Nanobody substitutions against a RelE/ParE family toxin

The target is a bacterial type II toxin-antitoxin system toxin of the RelE/ParE family: MSYKIIPTEYFKQQVRRLQKSYPHIRNDLKGLSKILRQNHKAGRALGRGIYKIRLKSSDIPKGKRGGYRVITYVVDEEQKIRLLTIYIKPKKTTITDDEIMRIVQKEGLI

The starting binder is a nanobody, numbered sequentially along its chain: QVQLQESGGGLVQAGGSLRLSCAASGNEDDLRFMGWYRQAPGKEREFVAAITVSGVAVYADSVKGRFTISRDNAKNTVYLQMNSLKPEDTAVYYCASVLRGYWGQGTQVTVSS

Predicted structure:
Amino acid sequence: MSYKIIPTEYFKQQVRRLQKSYPHIRNDLKGLSKILRQNHKAGRALGRGIYKIRLKSSDIPKGKRGGYRVITYVVDEEQKIRLLTIYIKPKKTTITDDEIMRIVQKEGLI
Amino acid sequence: QVQLQESGGGLVQAGGSLRLSCAASGNEDDLRFMGWYRQAPGKEREFVAAITVSGVAVYADSVKGRFTISRDNAKNTVYLQMNSLKPEDTAVYYCASVLRGYWGQGTQVTVSS
């Protein structure tokens, strides 16, 4: 059972923005693929098929709190995992339903 | 399980107004993103509007400025105020739990010229 991992254009934009301050982000994202291949519904469920996954950043000092948060949208019917957005704590602490709605509209997922 | 029941459809002249209602029940997580879709004969179902629990609304370009979505969280009811109706707005309108795939049975809106 192999779900296809599909980054949205918004997700790609956020990666480019974060890379300016976190230059190893793309290598860190290889860990995300391993997590999702083992469990396509990994992370904390936010409802509506949306999950929040914590991912370590190699650009944050060891022992310090923080890291990436990846928001996924899992569609079992299509066996797809869409990567909606990524942010980094502590710079951003949470994501709202309002933000998720705007992302999914922009990406044509509604 | 989610239940969605539309009402308020009917026949109206171009330029007129209608207000659709959707009574919803079910798991709160499934009702957080509520919205309206429509399907005209021979066409694919299309997105009209959606609203979050906090009241942030998004609209299809074809209805923006003419339609207003709102919700009453205490009653679990979602509304679609349709103003300046055009013949091309003629369709069956479906209430939906957006991203969750739950749909009502639909209500017919017919706009005559």

All structures and binding outcomes here are computational estimates, and none has been measured.

1. Q: Binder F33 in CDR1 rests against target R48, D97, I100 and M101, while binder I51 in CDR2 only grazes target M101. What do F33G and I51V do together? A: The pair brings a large predicted loss, so the starting design remains the parent. No reliable bound pose emerges. Removing the ring probably leaves a hollow in the interface, though the two substitutions are not tested separately.

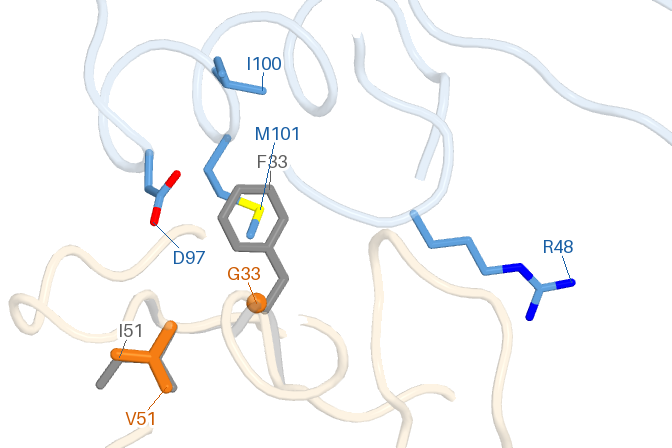
F33G and I51V with target R48, D97, I100 and M101; in close-ups, old side chains are gray, new ones orange and target residues blue. The close-ups each come from a single predicted structure, whose polar contacts are dashed; the text follows the consensus of the predictions, so the two can differ.

2. Q: Binder R32 forms a salt bridge with target D97 and hydrogen-bonds to the target's L46 backbone, close to the like-charged R48. Binder T52 hydrogen-bonds to target D98 and packs against M101. How do R32S and T52S fare? A: Predicted binding is much weaker, and the parent stays. The complex is too uncertain to read. Serine lacks arginine's reach and charge and threonine's methyl group, and either loss could matter.

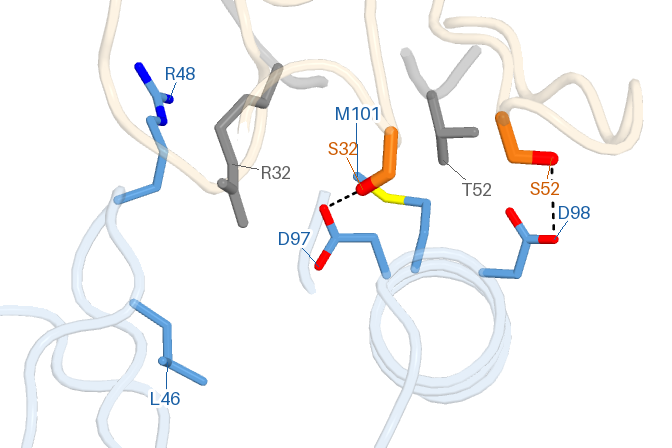
T52S and R32S with target L46, R48, D97, D98 and M101.

3. Q: What about T52L alone, replacing the CDR2 threonine that meets target D98 and M101? A: It is expected to hurt badly and is dropped. The model finds no dependable pose. Leucine cannot hydrogen-bond to the carboxylate and may be too bulky for this spot on the target's helix.

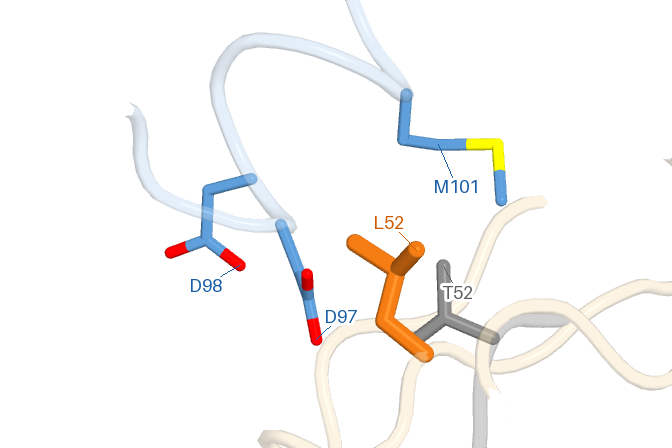
T52L with target D97, D98 and M101.

4. Q: Binder V58 in CDR2 lies against target M101 and Q105, and binder L99 in CDR3 against target Y73, V104 and I110. What follows from V58N with L99V? A: Predicted affinity is far lower, so neither is kept. The binder's placement becomes uncertain. One substitution makes a nonpolar contact polar and the other shortens one, so either could weaken hydrophobic packing.

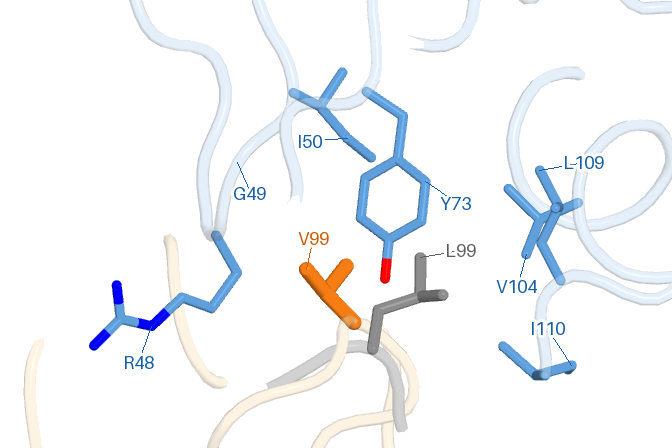
L99V with target R48, I50, Y73, V104 and I110.

5. Q: Binder V56 in CDR2 packs against target D98. What does V56L do? A: It gives a predicted gain, and this design becomes the parent. L56 keeps the contact with target D98 and also reaches M101 and R102. The longer side chain probably covers more of the helix's nonpolar surface, including the hydrocarbon stem of the arginine.

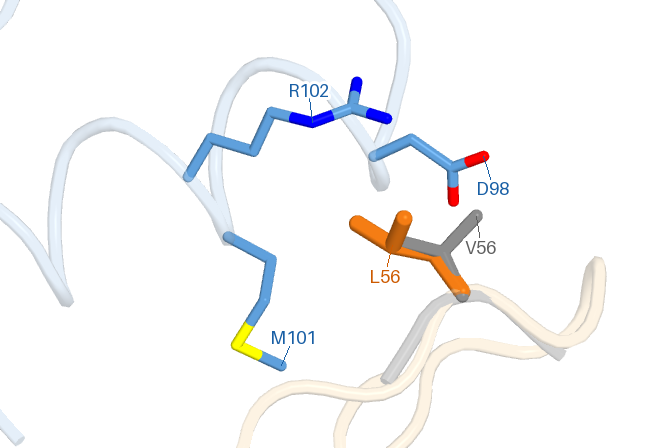
V56L with target D98, M101 and R102.

6. Q: Binder S97 in CDR3 has no consistent contact with the target. How does S97D fare? A: The variant is expected to be a weaker binder and is set aside. D97 of the binder only brushes target R48, forming no salt bridge, and binder L99 loses target I110. The new charge may unsettle CDR3 without gaining a partner.

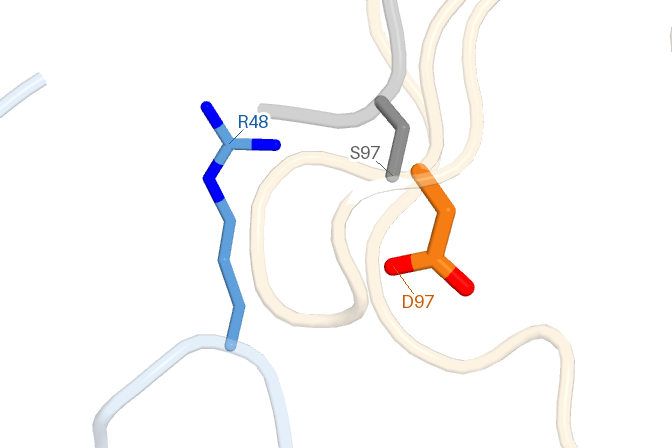
S97D with target R48.

7. Q: Binder S54 in CDR2 hydrogen-bonds to target D98, and binder L99 now touches target R48, Y73, V104 and I110. What do S54R and L99P do? A: They produce a large predicted loss, leaving the parent unchanged. R54 hardly reaches target D98 despite its opposite charge, and P99 misses target I110. Binder L56 also loses target M101, binder Y59 its backbone hydrogen bond to target Q105, and binder R100 its packing on target R48. The interface seems to loosen broadly, and either substitution could be responsible.

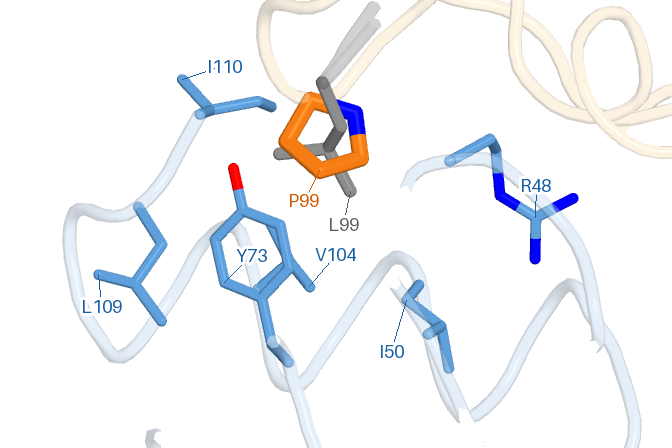
L99P with target R48, Y73, V104 and I110.

8. Q: Binder F33 contacts target R48, D97, I100 and M101, and binder L56 contacts target D98, M101 and R102. What happens with F33L and L56N? A: Predicted binding is far weaker, and both are discarded. No trustworthy pose remains. Leucine may fit poorly where a flat ring sat, or asparagine may give up the nonpolar coverage added in step 5.

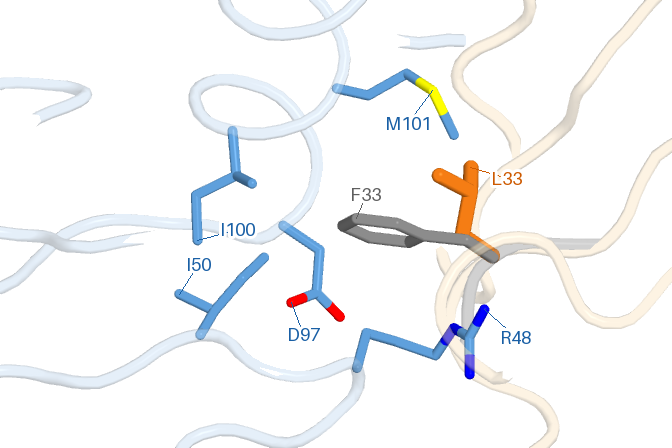
F33L, with the variant laid onto the earlier design's pose, beside target R48, D97, I100 and M101.

9. Q: Binder S54 offers its hydroxyl to target D98. What does S54V do alone? A: Predicted affinity is much lower, so serine stays. The model cannot settle on a bound arrangement. Valine has no hydroxyl, which suggests, in keeping with step 7, that the aspartate favors a small hydrogen-bond donor here.

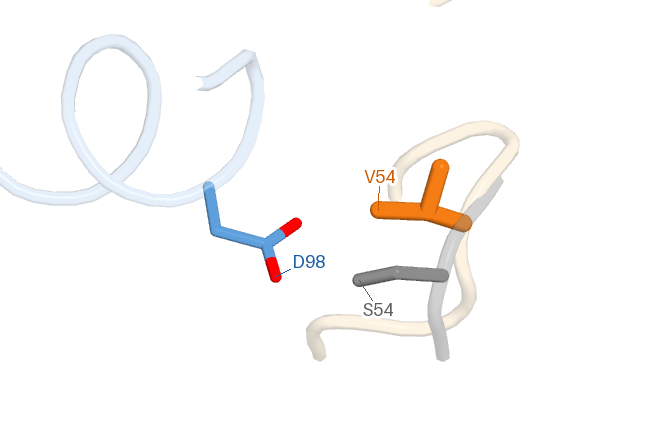
S54V with target D98.

10. Q: Binder F33 still sits among target R48, D97, I100 and M101. Binder R100 in CDR3 leans on target R48, bringing two positive charges close. How do F33H and R100T fare? A: The pair is expected to help, and both enter the parent. H33 still packs on target R48, I100 and M101, and hydrogen-bonds to R48 and the D97 backbone. T100 touches target R48 without the repulsion. Binder D30 gains a hydrogen bond to the target's R48 backbone and binder R32 packs on target D97, while binder Y59 loses its bond to target Q105. A polar ring and relief of charge repulsion are both plausible causes.

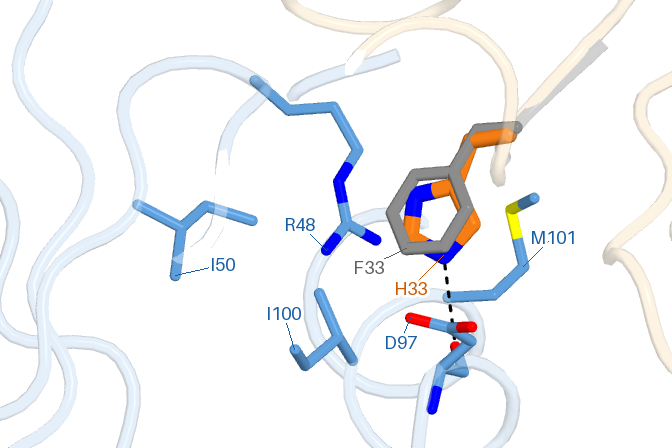
F33H with target R48, D97, I100 and M101.

11. Q: Binder D29 in CDR1 hydrogen-bonds through its backbone to target R48, and binder V53 in CDR2 just skims target D97. What do D29R and V53R do? A: Predicted binding is stronger, and both are carried forward. R29 hydrogen-bonds to the target's A45 backbone and packs on L46, though it lies near the positive R44. R53 still only skims target D97. Binder R32 leaves target R48 and bonds to the L46 backbone. Binder H33 trades its bond to target R48 for packing on D97, and binder T100 gains a backbone hydrogen bond to target R48. The loops may simply seat better, and neither substitution can be credited alone.

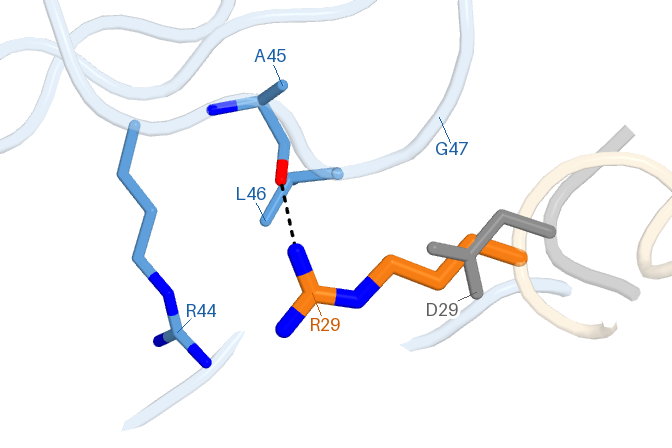
D29R with target R44, A45, L46 and G47.

12. Q: Binder T100 packs on target R48 and hydrogen-bonds to it through the backbone. What is the effect of T100I? A: It is expected to hurt severely and is not kept. The isoleucine still touches target R48, but the hydrogen bond is gone. Binder L99 loses target I110 while gaining a backbone bond to Y73, and binder R29 moves away from target R44. A bulkier, nonpolar side chain probably shifts CDR3.

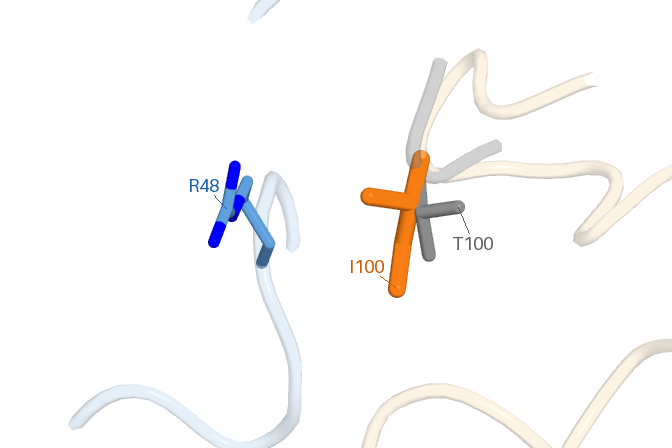
T100I with target R48.

13. Q: Binder R32 packs and forms a salt bridge with target D97, and hydrogen-bonds to the target's L46 backbone. How does R32V fare? A: Predicted affinity is lower, so arginine stays. V32 touches target R48 and D97 but makes neither polar interaction, which likely explains the drop. Target R48 also changes partners, gaining binder R29 and H33 while losing binder Y102 and the bond from T100. Binder T52 loses its packing on target D97.

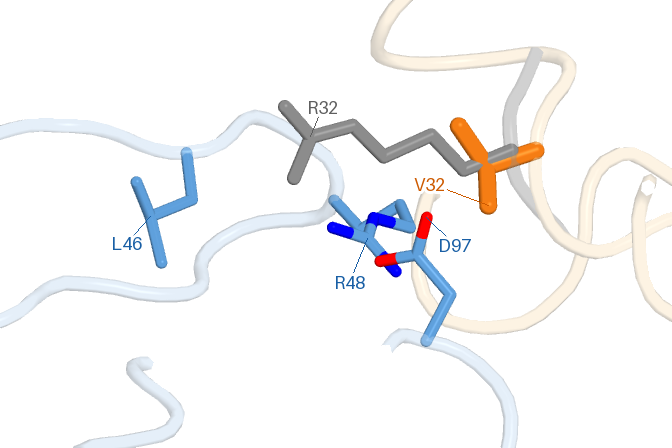
R32V with target L46, R48 and D97.

14. Q: Binder T100 lies against target R48, held by a backbone hydrogen bond. What does T100E do? A: The result is a large predicted loss, and the parent stands. E100 packs on target R48 with neither a salt bridge nor the backbone bond. Binder L99 loses target I110, and binder R32 replaces R29 against target L46. As with isoleucine, the larger side chain seems to disturb the loop, and opposite charge does not compensate.

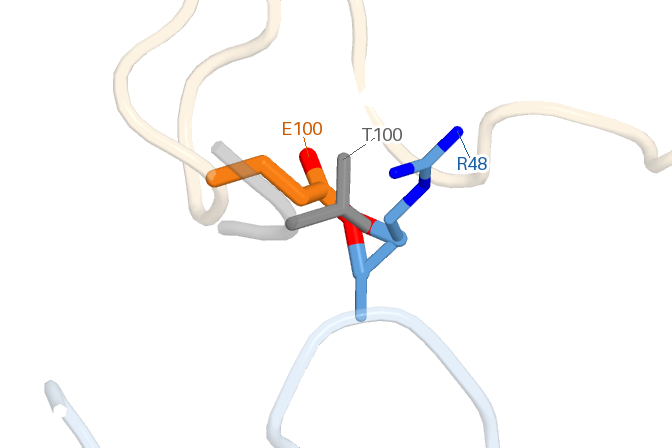
T100E with target R48.

15. Q: Binder R29 bonds to the target's A45 backbone and packs on L46, near the like-charged R44. What happens with R29S? A: Predicted binding is about the same, and the parent is retained. S29 only grazes target L46 and G47, and binder L99 loses target I110. The arginine's contacts seem dispensable, perhaps because repulsion offsets them. The gain in step 11 may therefore owe more to removing the aspartate or to V53R.

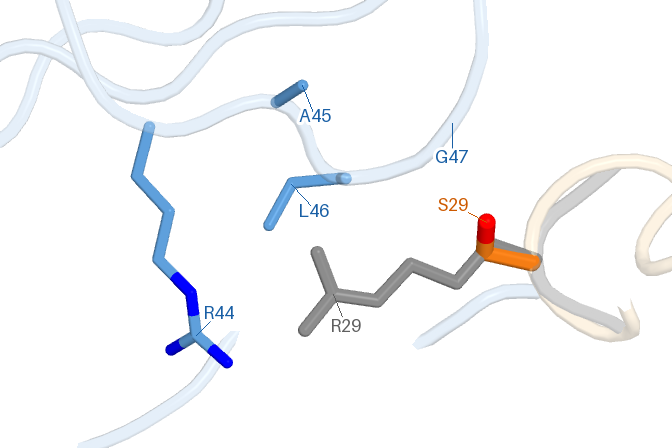
R29S with target R44, A45, L46 and G47.

16. Q: Binder L99 nestles against target I50, Y73, V104 and I110. What does L99F do? A: Predicted affinity is essentially unchanged, so leucine stays. F99 keeps those contacts and adds target I100. This hydrophobic patch appears to have room for a ring, but leucine may already cover it well enough.

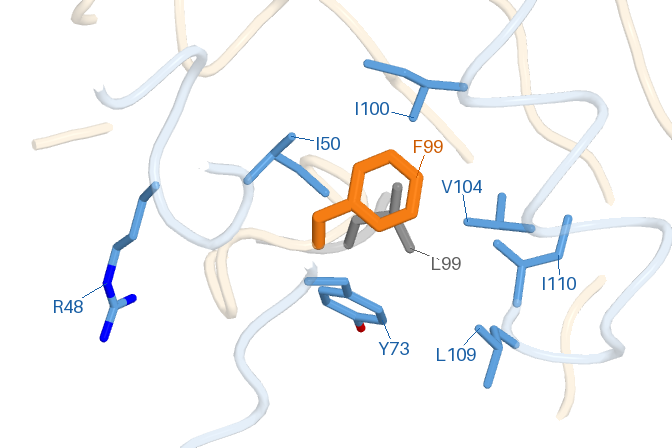
L99F with target I50, Y73, I100, V104 and I110.

17. Q: Binder T100 meets target R48 through packing and a backbone hydrogen bond. How does T100S fare? A: It is expected to make little difference and is not adopted. S100 preserves both interactions and adds a hydrogen bond to the target's R48 backbone. Set beside steps 12 and 14, this suggests that a small hydroxyl-bearing side chain suits the position. Binder L99 again loses target I110, so that loss alone does not explain the earlier drops.

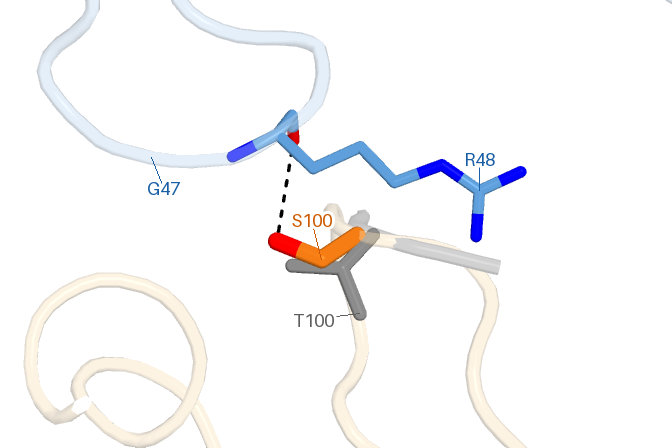
T100S with target G47 and R48.

18. Q: Binder R32 links target D97, by a salt bridge, with the target's L46 backbone, by a hydrogen bond. What does R32K do? A: The variant is expected to be a weaker binder, and the parent is kept. K32 retains the salt bridge but loses the bond to target L46 and lies against the positive R48. Neighboring contacts rearrange as in step 13. Charge alone seems insufficient, probably because arginine's broad guanidinium group can engage both sites at once.

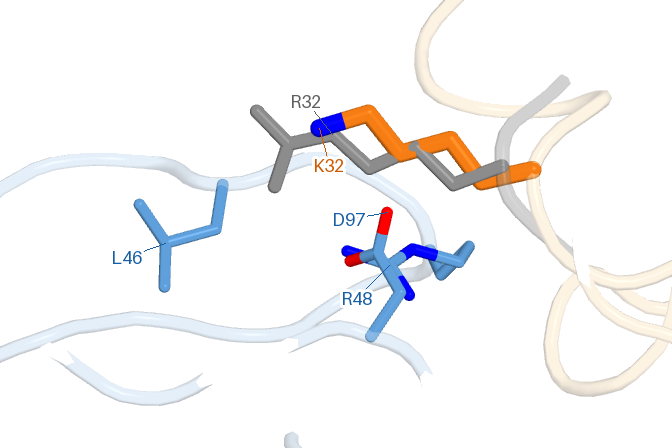
R32K with target L46, R48 and D97.

The best design is the parent from step 11, which carries D29R, F33H, V53R, V56L and R100T. Its modelled interface is confident, and its predicted binding is much stronger than that of the starting design.

Its sequence is: QVQLQESGGGLVQAGGSLRLSCAASGNERDLRHMGWYRQAPGKEREFVAAITRSGLAVYADSVKGRFTISRDNAKNTVYLQMNSLKPEDTAVYYCASVLTGYWGQGTQVTVSS

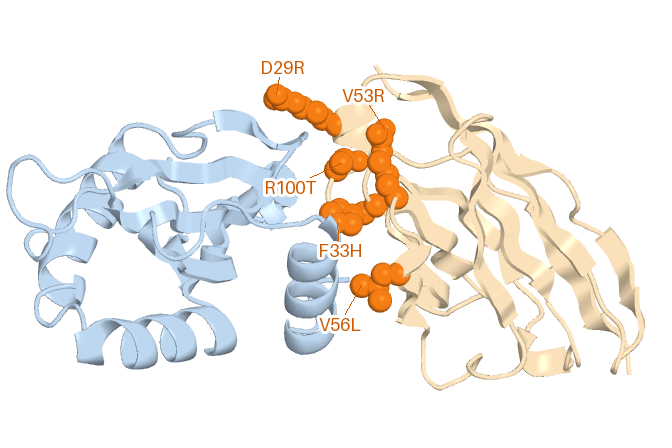
The whole final complex, with the target pale blue, the binder pale orange and side chains that differ from the start as orange spheres.

For this target, the predictions favor polar partners for the acidic end of the helix and nonpolar cover along the rest. Arginine at binder position 32 links target D97 to the L46 backbone. Small hydroxyl-bearing residues, binder T52 and S54, serve target D98. A ring at binder position 33 appears to suit target D97, I100 and M101, although histidine is tested only alongside R100T. Leucine is preferred to valine at binder position 56, beside target D98 and R102, while binder V58 covers target M101 and Q105.

In CDR3, the predictions favor leucine or phenylalanine at binder position 99 for the patch formed by target I50, Y73, V104 and I110. Threonine or serine at binder position 100 preserves the backbone hydrogen bond to target R48. Binder position 29 accepts either arginine or serine.

The predictions argue against valine or lysine at binder position 32, nonpolar replacements at 52 and 54, and bulkier residues at 100. Acidic side chains at binder positions 97 and 100 are also expected to hurt, even with target R48 close by.